The target is a DUF4168 domain-containing protein from an unclassified Sphingomonas, and the sequence used here may be a single domain of it.

Target sequence: MAMTKCLIGPAAAFSAVVWPAAIPAQDAPLNPSYSQRDIHQYASALFEILAVRRVADGRLKAAPAAERPLIQRQAQTAMTTILAKHGLDEASFNRITAEVQRRPALRRDVRQQVMREGVGF

The site is mostly helical. It offers hydrophobic side chains, flanked by arginines, and extends to a loop at the target's C-terminus. The binder is an 87-residue minibinder that faces it mainly with helices 4 and 5.

Starting binder: MSREERFEAFVELMAELLREDEGEEAEEVREEYSVEELIEFLRELGKKYSEVIEFLIKMSPTPEESKEFFREMLRLFRRYMERRRAA

Every structure and every effect on binding described here is a computational judgment of a predicted interface, not a measurement. Each step is compared with the baseline, the best design up to that point.

## Step 1: Positions 44, 56 and 68

Glu44Met + Leu56Ile + Glu68Tyr ranks worse and is dropped. Ile56 still touches target Arg111 and Met115 but loses Val114. Tyr68 gives up a salt bridge to target Arg111 and lies against Arg108, while Met44 settles onto target Phe121 in a shifted pose. Both the lost charge pair and the reduced packing at position 56 are plausible costs, but this step cannot separate them.

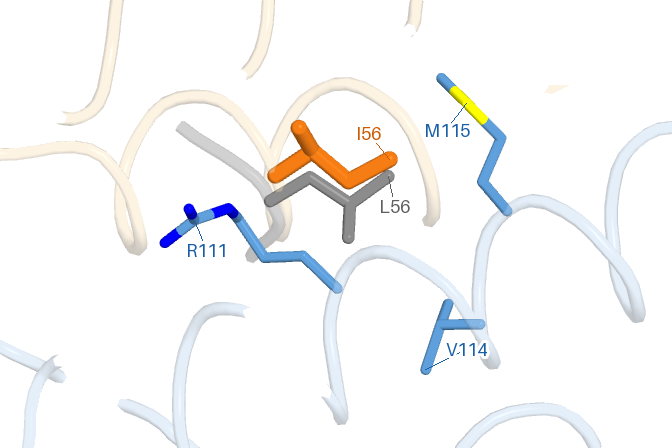
Leu56Ile is shown with the old side chain gray, the new one orange, and target Arg111, Val114 and Met115 blue. Throughout, dashed lines are the polar contacts of just the one model drawn; the description keeps to bonds found in a majority of the models.

## Step 2: Positions 45, 50 and 72

Leu45Val + Ser50Arg + Glu72Asp ranks about the same, so the baseline stays. Val45 keeps contact with target Phe121, and Arg50 finds no lasting partner. The shorter Asp72 preserves the salt bridge to target Arg111, loses a hydrogen bond to Gln112 and meets Met115. Charge may matter more than reach here.

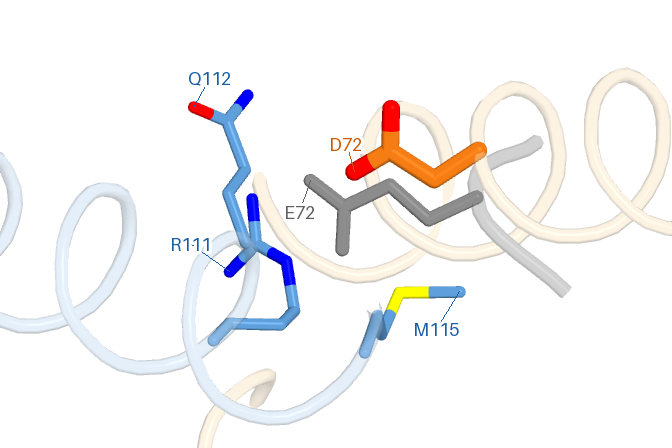
Glu72Asp is shown with target Arg111, Gln112 and Met115.

## Step 3: Position 59

Met59Leu leaves the ranking essentially unchanged and is not kept. This helix 4 residue trades packing against target Val100 for packing against Arg111, retaining its contact with Arg107 and its backbone hydrogen bond to Arg111. The exchange appears to be an even one in this setting.

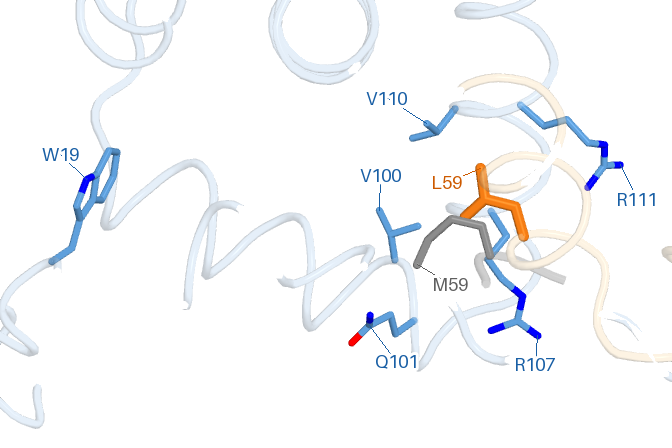
Met59Leu appears among target Val100, Arg107, Val110 and Arg111.

## Step 4: Positions 22, 49 and 62

With Glu22Gln + Tyr49Leu + Thr62Phe, the design ranks far lower and is discarded. The variant cannot be placed reliably on the target, so only the old contacts are informative. Of these loop residues, Tyr49 alone is well engaged, resting on target Phe47 and Phe121. Losing its ring is a reasonable suspect, though the other edits may contribute.

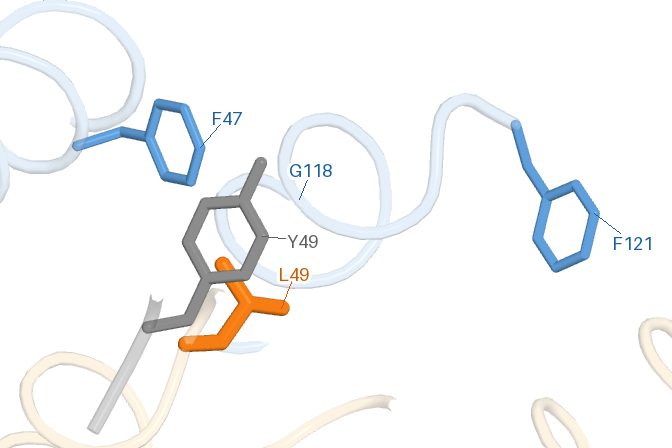
Tyr49Leu is drawn beside target Phe47, Gly118 and Phe121.

## Step 5: Position 69

Phe69Ile ranks lower, and the baseline stands. Phe69, on helix 5, touches target Leu7 and Arg111, whereas isoleucine reaches only Arg111. The binder moves, and its Glu72 loses the hydrogen bond to target Gln112. A smaller side chain that branches close to the backbone may fit this helical position less well.

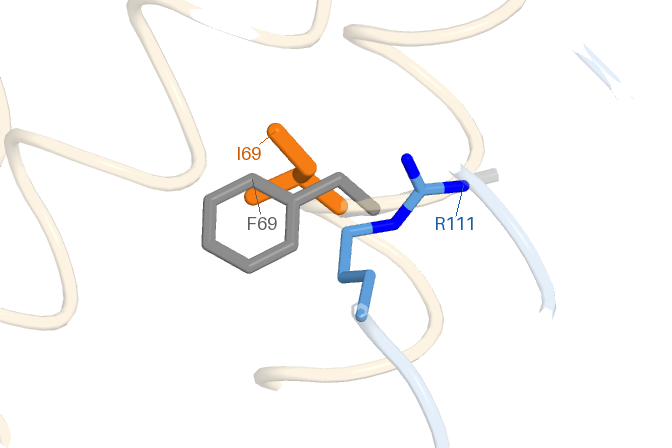
Phe69Ile is shown by target Arg111, with the old binder laid onto the new pose.

## Step 6: Position 13

Leu13Phe ranks level with the baseline and is left behind. Leu13, on helix 1, leans on target Leu7, but phenylalanine holds no steady contact. That particular interaction seems to contribute little.

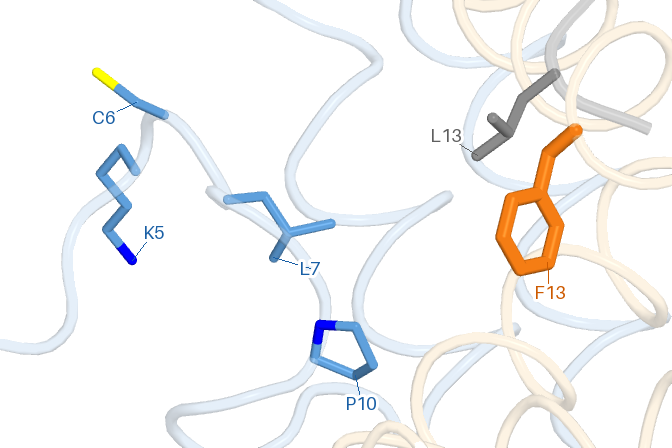
Leu13Phe appears with target Lys5, Cys6, Leu7 and Pro10.

## Step 7: Position 45

The ranking hardly moves with Leu45Met, which is not adopted. From helix 3, methionine reaches target Val119 as well as Phe121. The pose shifts, and binder Arg83 gains a hydrogen bond to the backbone of target Phe121. Extra contacts do not necessarily improve predicted binding.

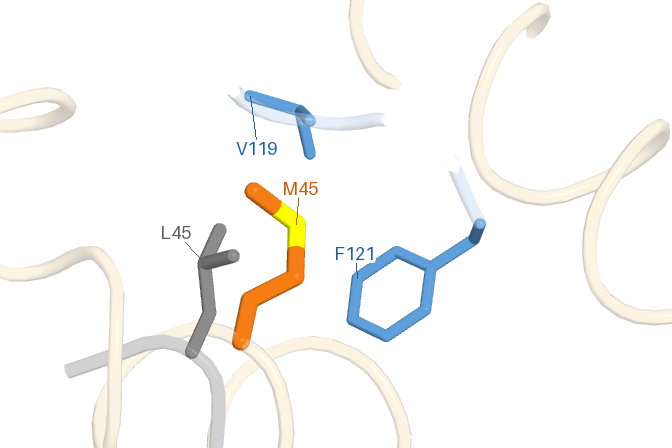
Leu45Met is drawn with target Val119 and Phe121.

## Step 8: Position 22

Glu22Pro makes no real difference to the ranking, so the baseline remains. Neither residue has a stable partner on the target. Proline restricts the backbone, but this loop apparently accommodates it.

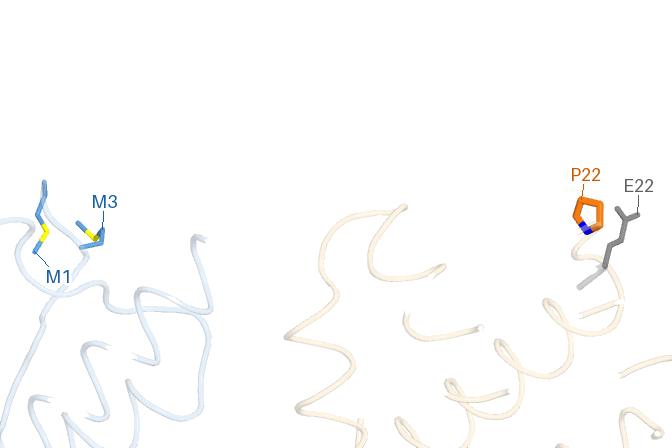
Glu22Pro is shown with target Met1 and Met3.

## Step 9: Positions 16, 52 and 54

Glu16Ser + Val52Leu + Glu54Asp ranks on a par with the baseline and is set aside. Ser16 loses a salt bridge to target Lys5. In a shifted pose, Leu52 keeps target Phe47 and exchanges Leu50 for Val114 and Gly118. Binder position 54 has no steady contact before or after. The gains and losses may simply cancel.

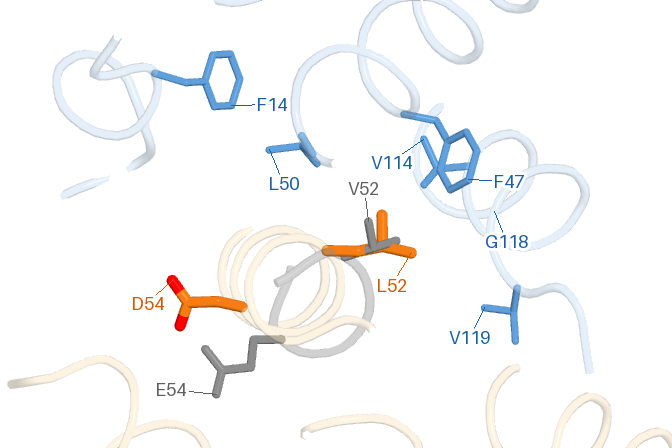
Val52Leu + Glu54Asp appears with target Phe47, Leu50, Val114 and Gly118.

## Step 10: Positions 21, 22 and 63

Asp21Val + Glu22Tyr + Pro63Tyr ranks worse and is dropped. None of these positions engages the target steadily in either design, although binder Glu72 stops packing against target Arg111. The contacts do not readily explain the result.

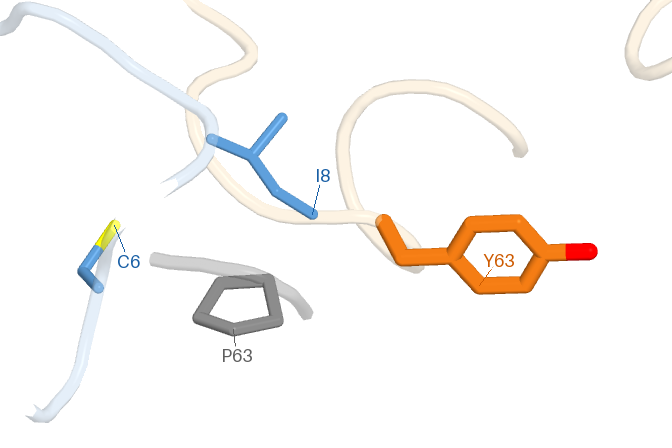
Pro63Tyr is drawn with target Cys6 and Ile8.

## Step 11: Positions 51, 61 and 65

Glu51Ile + Pro61Lys + Glu65Asp ranks better and becomes the baseline. Glu51 rests against target Arg54 but also places its negative charge near Asp57. Isoleucine keeps the packing without that charge. Lys61 adds target Gln101 to the existing Arg107 contact, and Asp65 maintains the salt bridge to target Arg107.

The pose also shifts, bringing binder Met59 against target Arg111. Relief of charge repulsion is an appealing explanation, but none of these edits is tested alone.

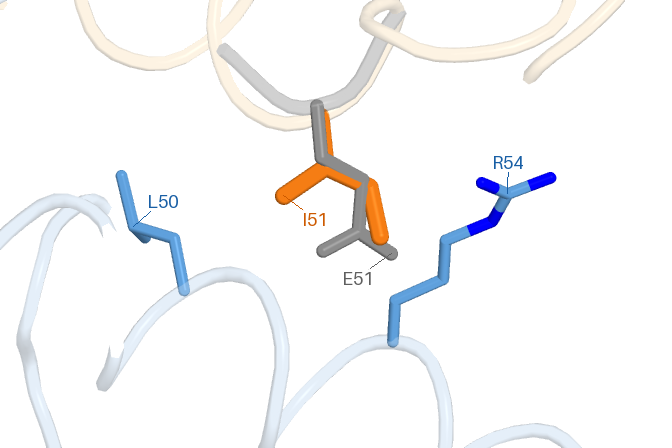
Glu51Ile is shown by target Leu50 and Arg54, with the old binder laid onto the new pose.

## Step 12: Positions 55, 60 and 69

Phe55Met + Ser60Thr + Phe69Leu ranks far higher, and all three edits are carried forward. Where Phe55 lies on target Leu46 and Leu50, Met55 reaches target Ala43, Leu46, Phe47 and Val114. A flexible chain may nestle between these helices more easily than a rigid ring. Thr60 picks up target Leu7, while Leu69 only grazes target Arg111 and loses Met115.

As the binder repositions, its Tyr49 leaves target Phe47 and hydrogen-bonds to the Gly120 backbone. The gain belongs to the combination, so it does not show that shrinking position 69 helps by itself.

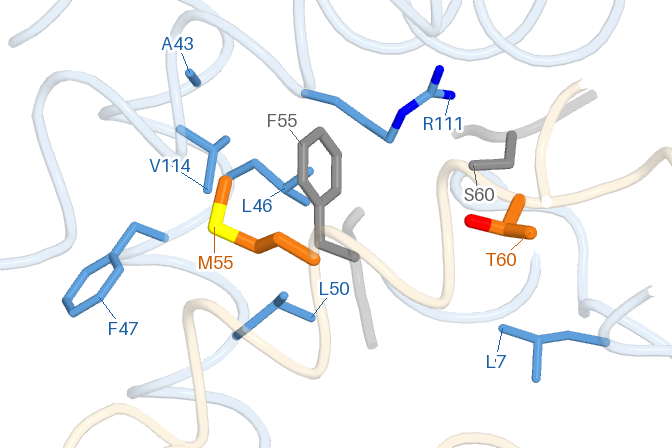
Phe55Met + Ser60Thr is shown with target Leu7, Ala43, Leu46, Phe47 and Val114, the old binder laid onto the new pose.

## Step 13: Positions 20, 45 and 79

After Glu20Trp + Leu45Ala + Arg79Glu, the design ranks far worse and is rejected. No trustworthy pose emerges. In the baseline, Glu20 has no regular partner, but Leu45 and Arg79 both press on target Phe121, and Arg79 also hydrogen-bonds to its backbone. Alanine probably removes packing, and glutamate may be repelled by the carboxylate that ends the modelled target chain.

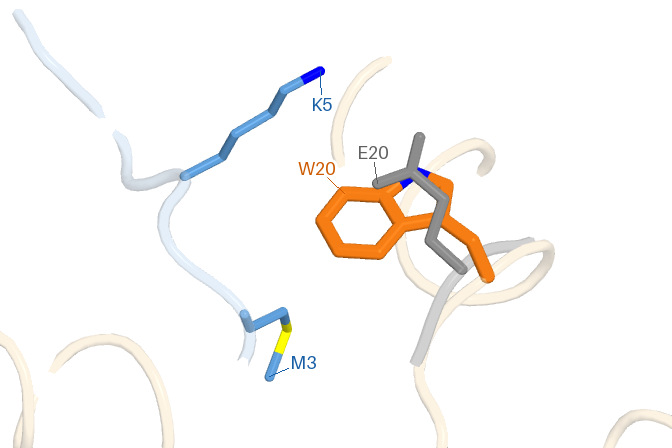
Glu20Trp appears with target Met3 and Lys5, the variant laid onto the earlier design's pose.

## Step 14: Positions 51, 57 and 61

Ile51Gln + Ile57Thr + Lys61Asn ranks far lower, leaving the baseline in place. The variant's position on the target is uncertain. In the baseline, Ile51 covers target Phe47, Leu50, Ala51 and Arg54; Ile57 touches target Leu7; and Lys61 lies along target Gln101 and Arg107. Making both isoleucines polar plausibly weakens hydrophobic packing, and asparagine may lack lysine's reach.

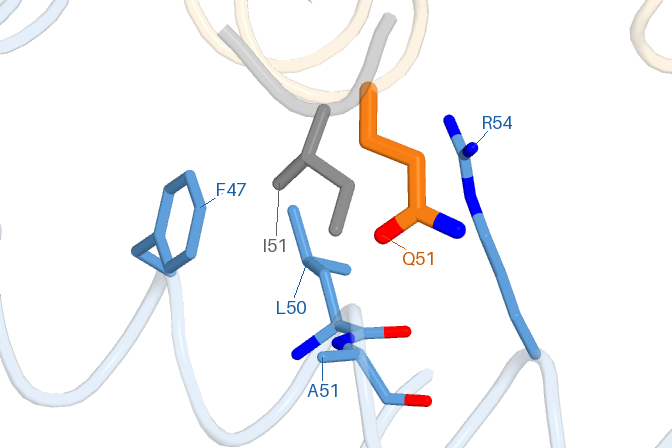
Ile51Gln is shown with target Phe47, Leu50, Ala51 and Arg54, the variant laid onto the earlier design's pose.

## Step 15: Position 59

Met59Leu ranks higher and joins the baseline. Leucine lets go of target Val100 but stays against Val110 and Arg111, keeping the backbone hydrogen bond to the latter. Elsewhere, binder Glu68 gains packing against target Arg108, while binder Val52 and Ile57 lose target Val114 and Leu7, respectively.

The same edit is neutral in step 3. With the sequence and pose since altered, leucine's compact shape may now fit better, though the contacts do not settle why. An edit's value can depend on its surroundings.

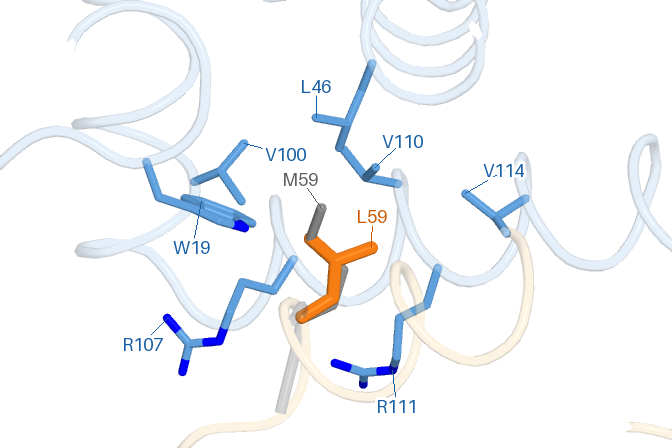
Met59Leu is drawn among target Val100, Arg107, Val110, Arg111 and Val114.

## Step 16: Positions 9, 49 and 58

Ala9Glu + Tyr49His + Lys58Gly ranks about the same and is not kept. His49 preserves the contacts with target Val119 and Gly120 and adds a hydrogen bond to the Gly118 backbone. Gly58 forfeits packing against target Trp19 and Leu50, and Glu9 merely brushes target residues 7 to 9. In the shifted pose, binder Arg83 takes over from Arg79 in hydrogen-bonding to target Phe121. These changes seem to balance out.

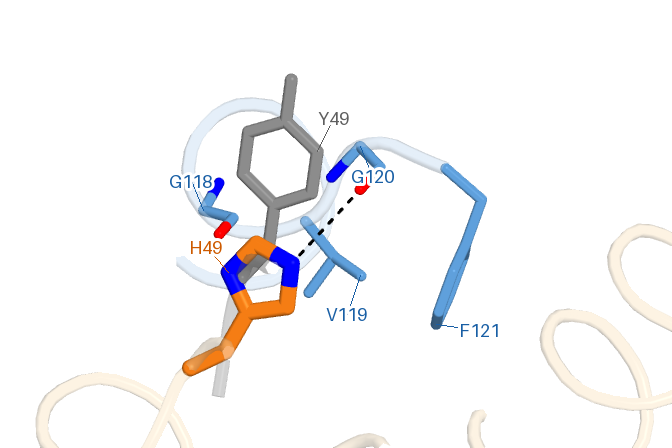
Tyr49His appears beside target Gly118, Val119, Gly120 and Phe121.

## What this target wants

The best design comes from step 15 and ranks far better than the start, with a confidently predicted interface. It carries Glu51Ile + Phe55Met + Met59Leu + Ser60Thr + Pro61Lys + Glu65Asp + Phe69Leu.

Final binder: MSREERFEAFVELMAELLREDEGEEAEEVREEYSVEELIEFLRELGKKYSIVIEMLIKLTKTPEDSKELFREMLRLFRRYMERRRAA

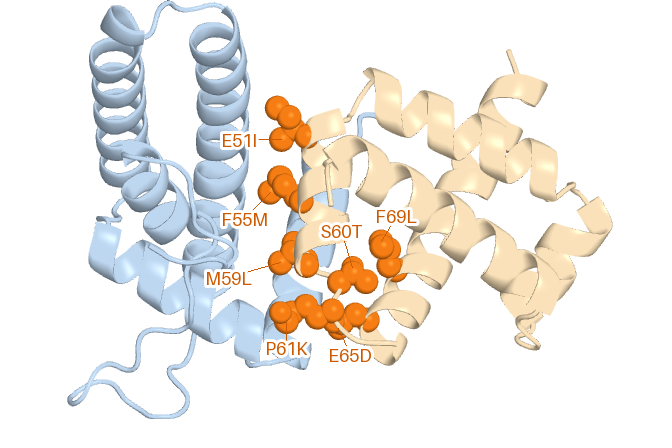
The final complex shows the target in pale blue and the binder in pale orange, with side chains that differ from the start as orange spheres.

The predictions favor a hydrophobic face on binder helix 4, with Ile51, Val52, Met55, Leu56 and Leu59 covering the patch around target Leu46, Phe47, Leu50, Val110 and Val114. Beside it, the favored design pairs acids with arginines: binder Glu54 meets target Arg54, and binder Asp65 and Glu68 together meet target Arg107, Arg108 and Arg111. The long chain of binder Lys61 reaches target Gln101 and Arg107.

Toward the target's C-terminus, the predictions favor substantial nonpolar side chains, with binder Phe41, Leu45, Met73, Leu76 and Tyr80 gathered around target Met115 and Phe121. A hydrogen-bonding ring at binder position 49 and an arginine on helix 5 hold the backbone of the target's terminal loop.

The changes to avoid are mostly inferred from combined edits. They include acidic or polar residues at binder position 51, a polar one at 57, loss of the ring at 49 or the acid at 68, and alanine at 45 together with an acid at 79. Isoleucine is also suspect at 56, and at 69 it ranks lower as a lone edit to the starting design.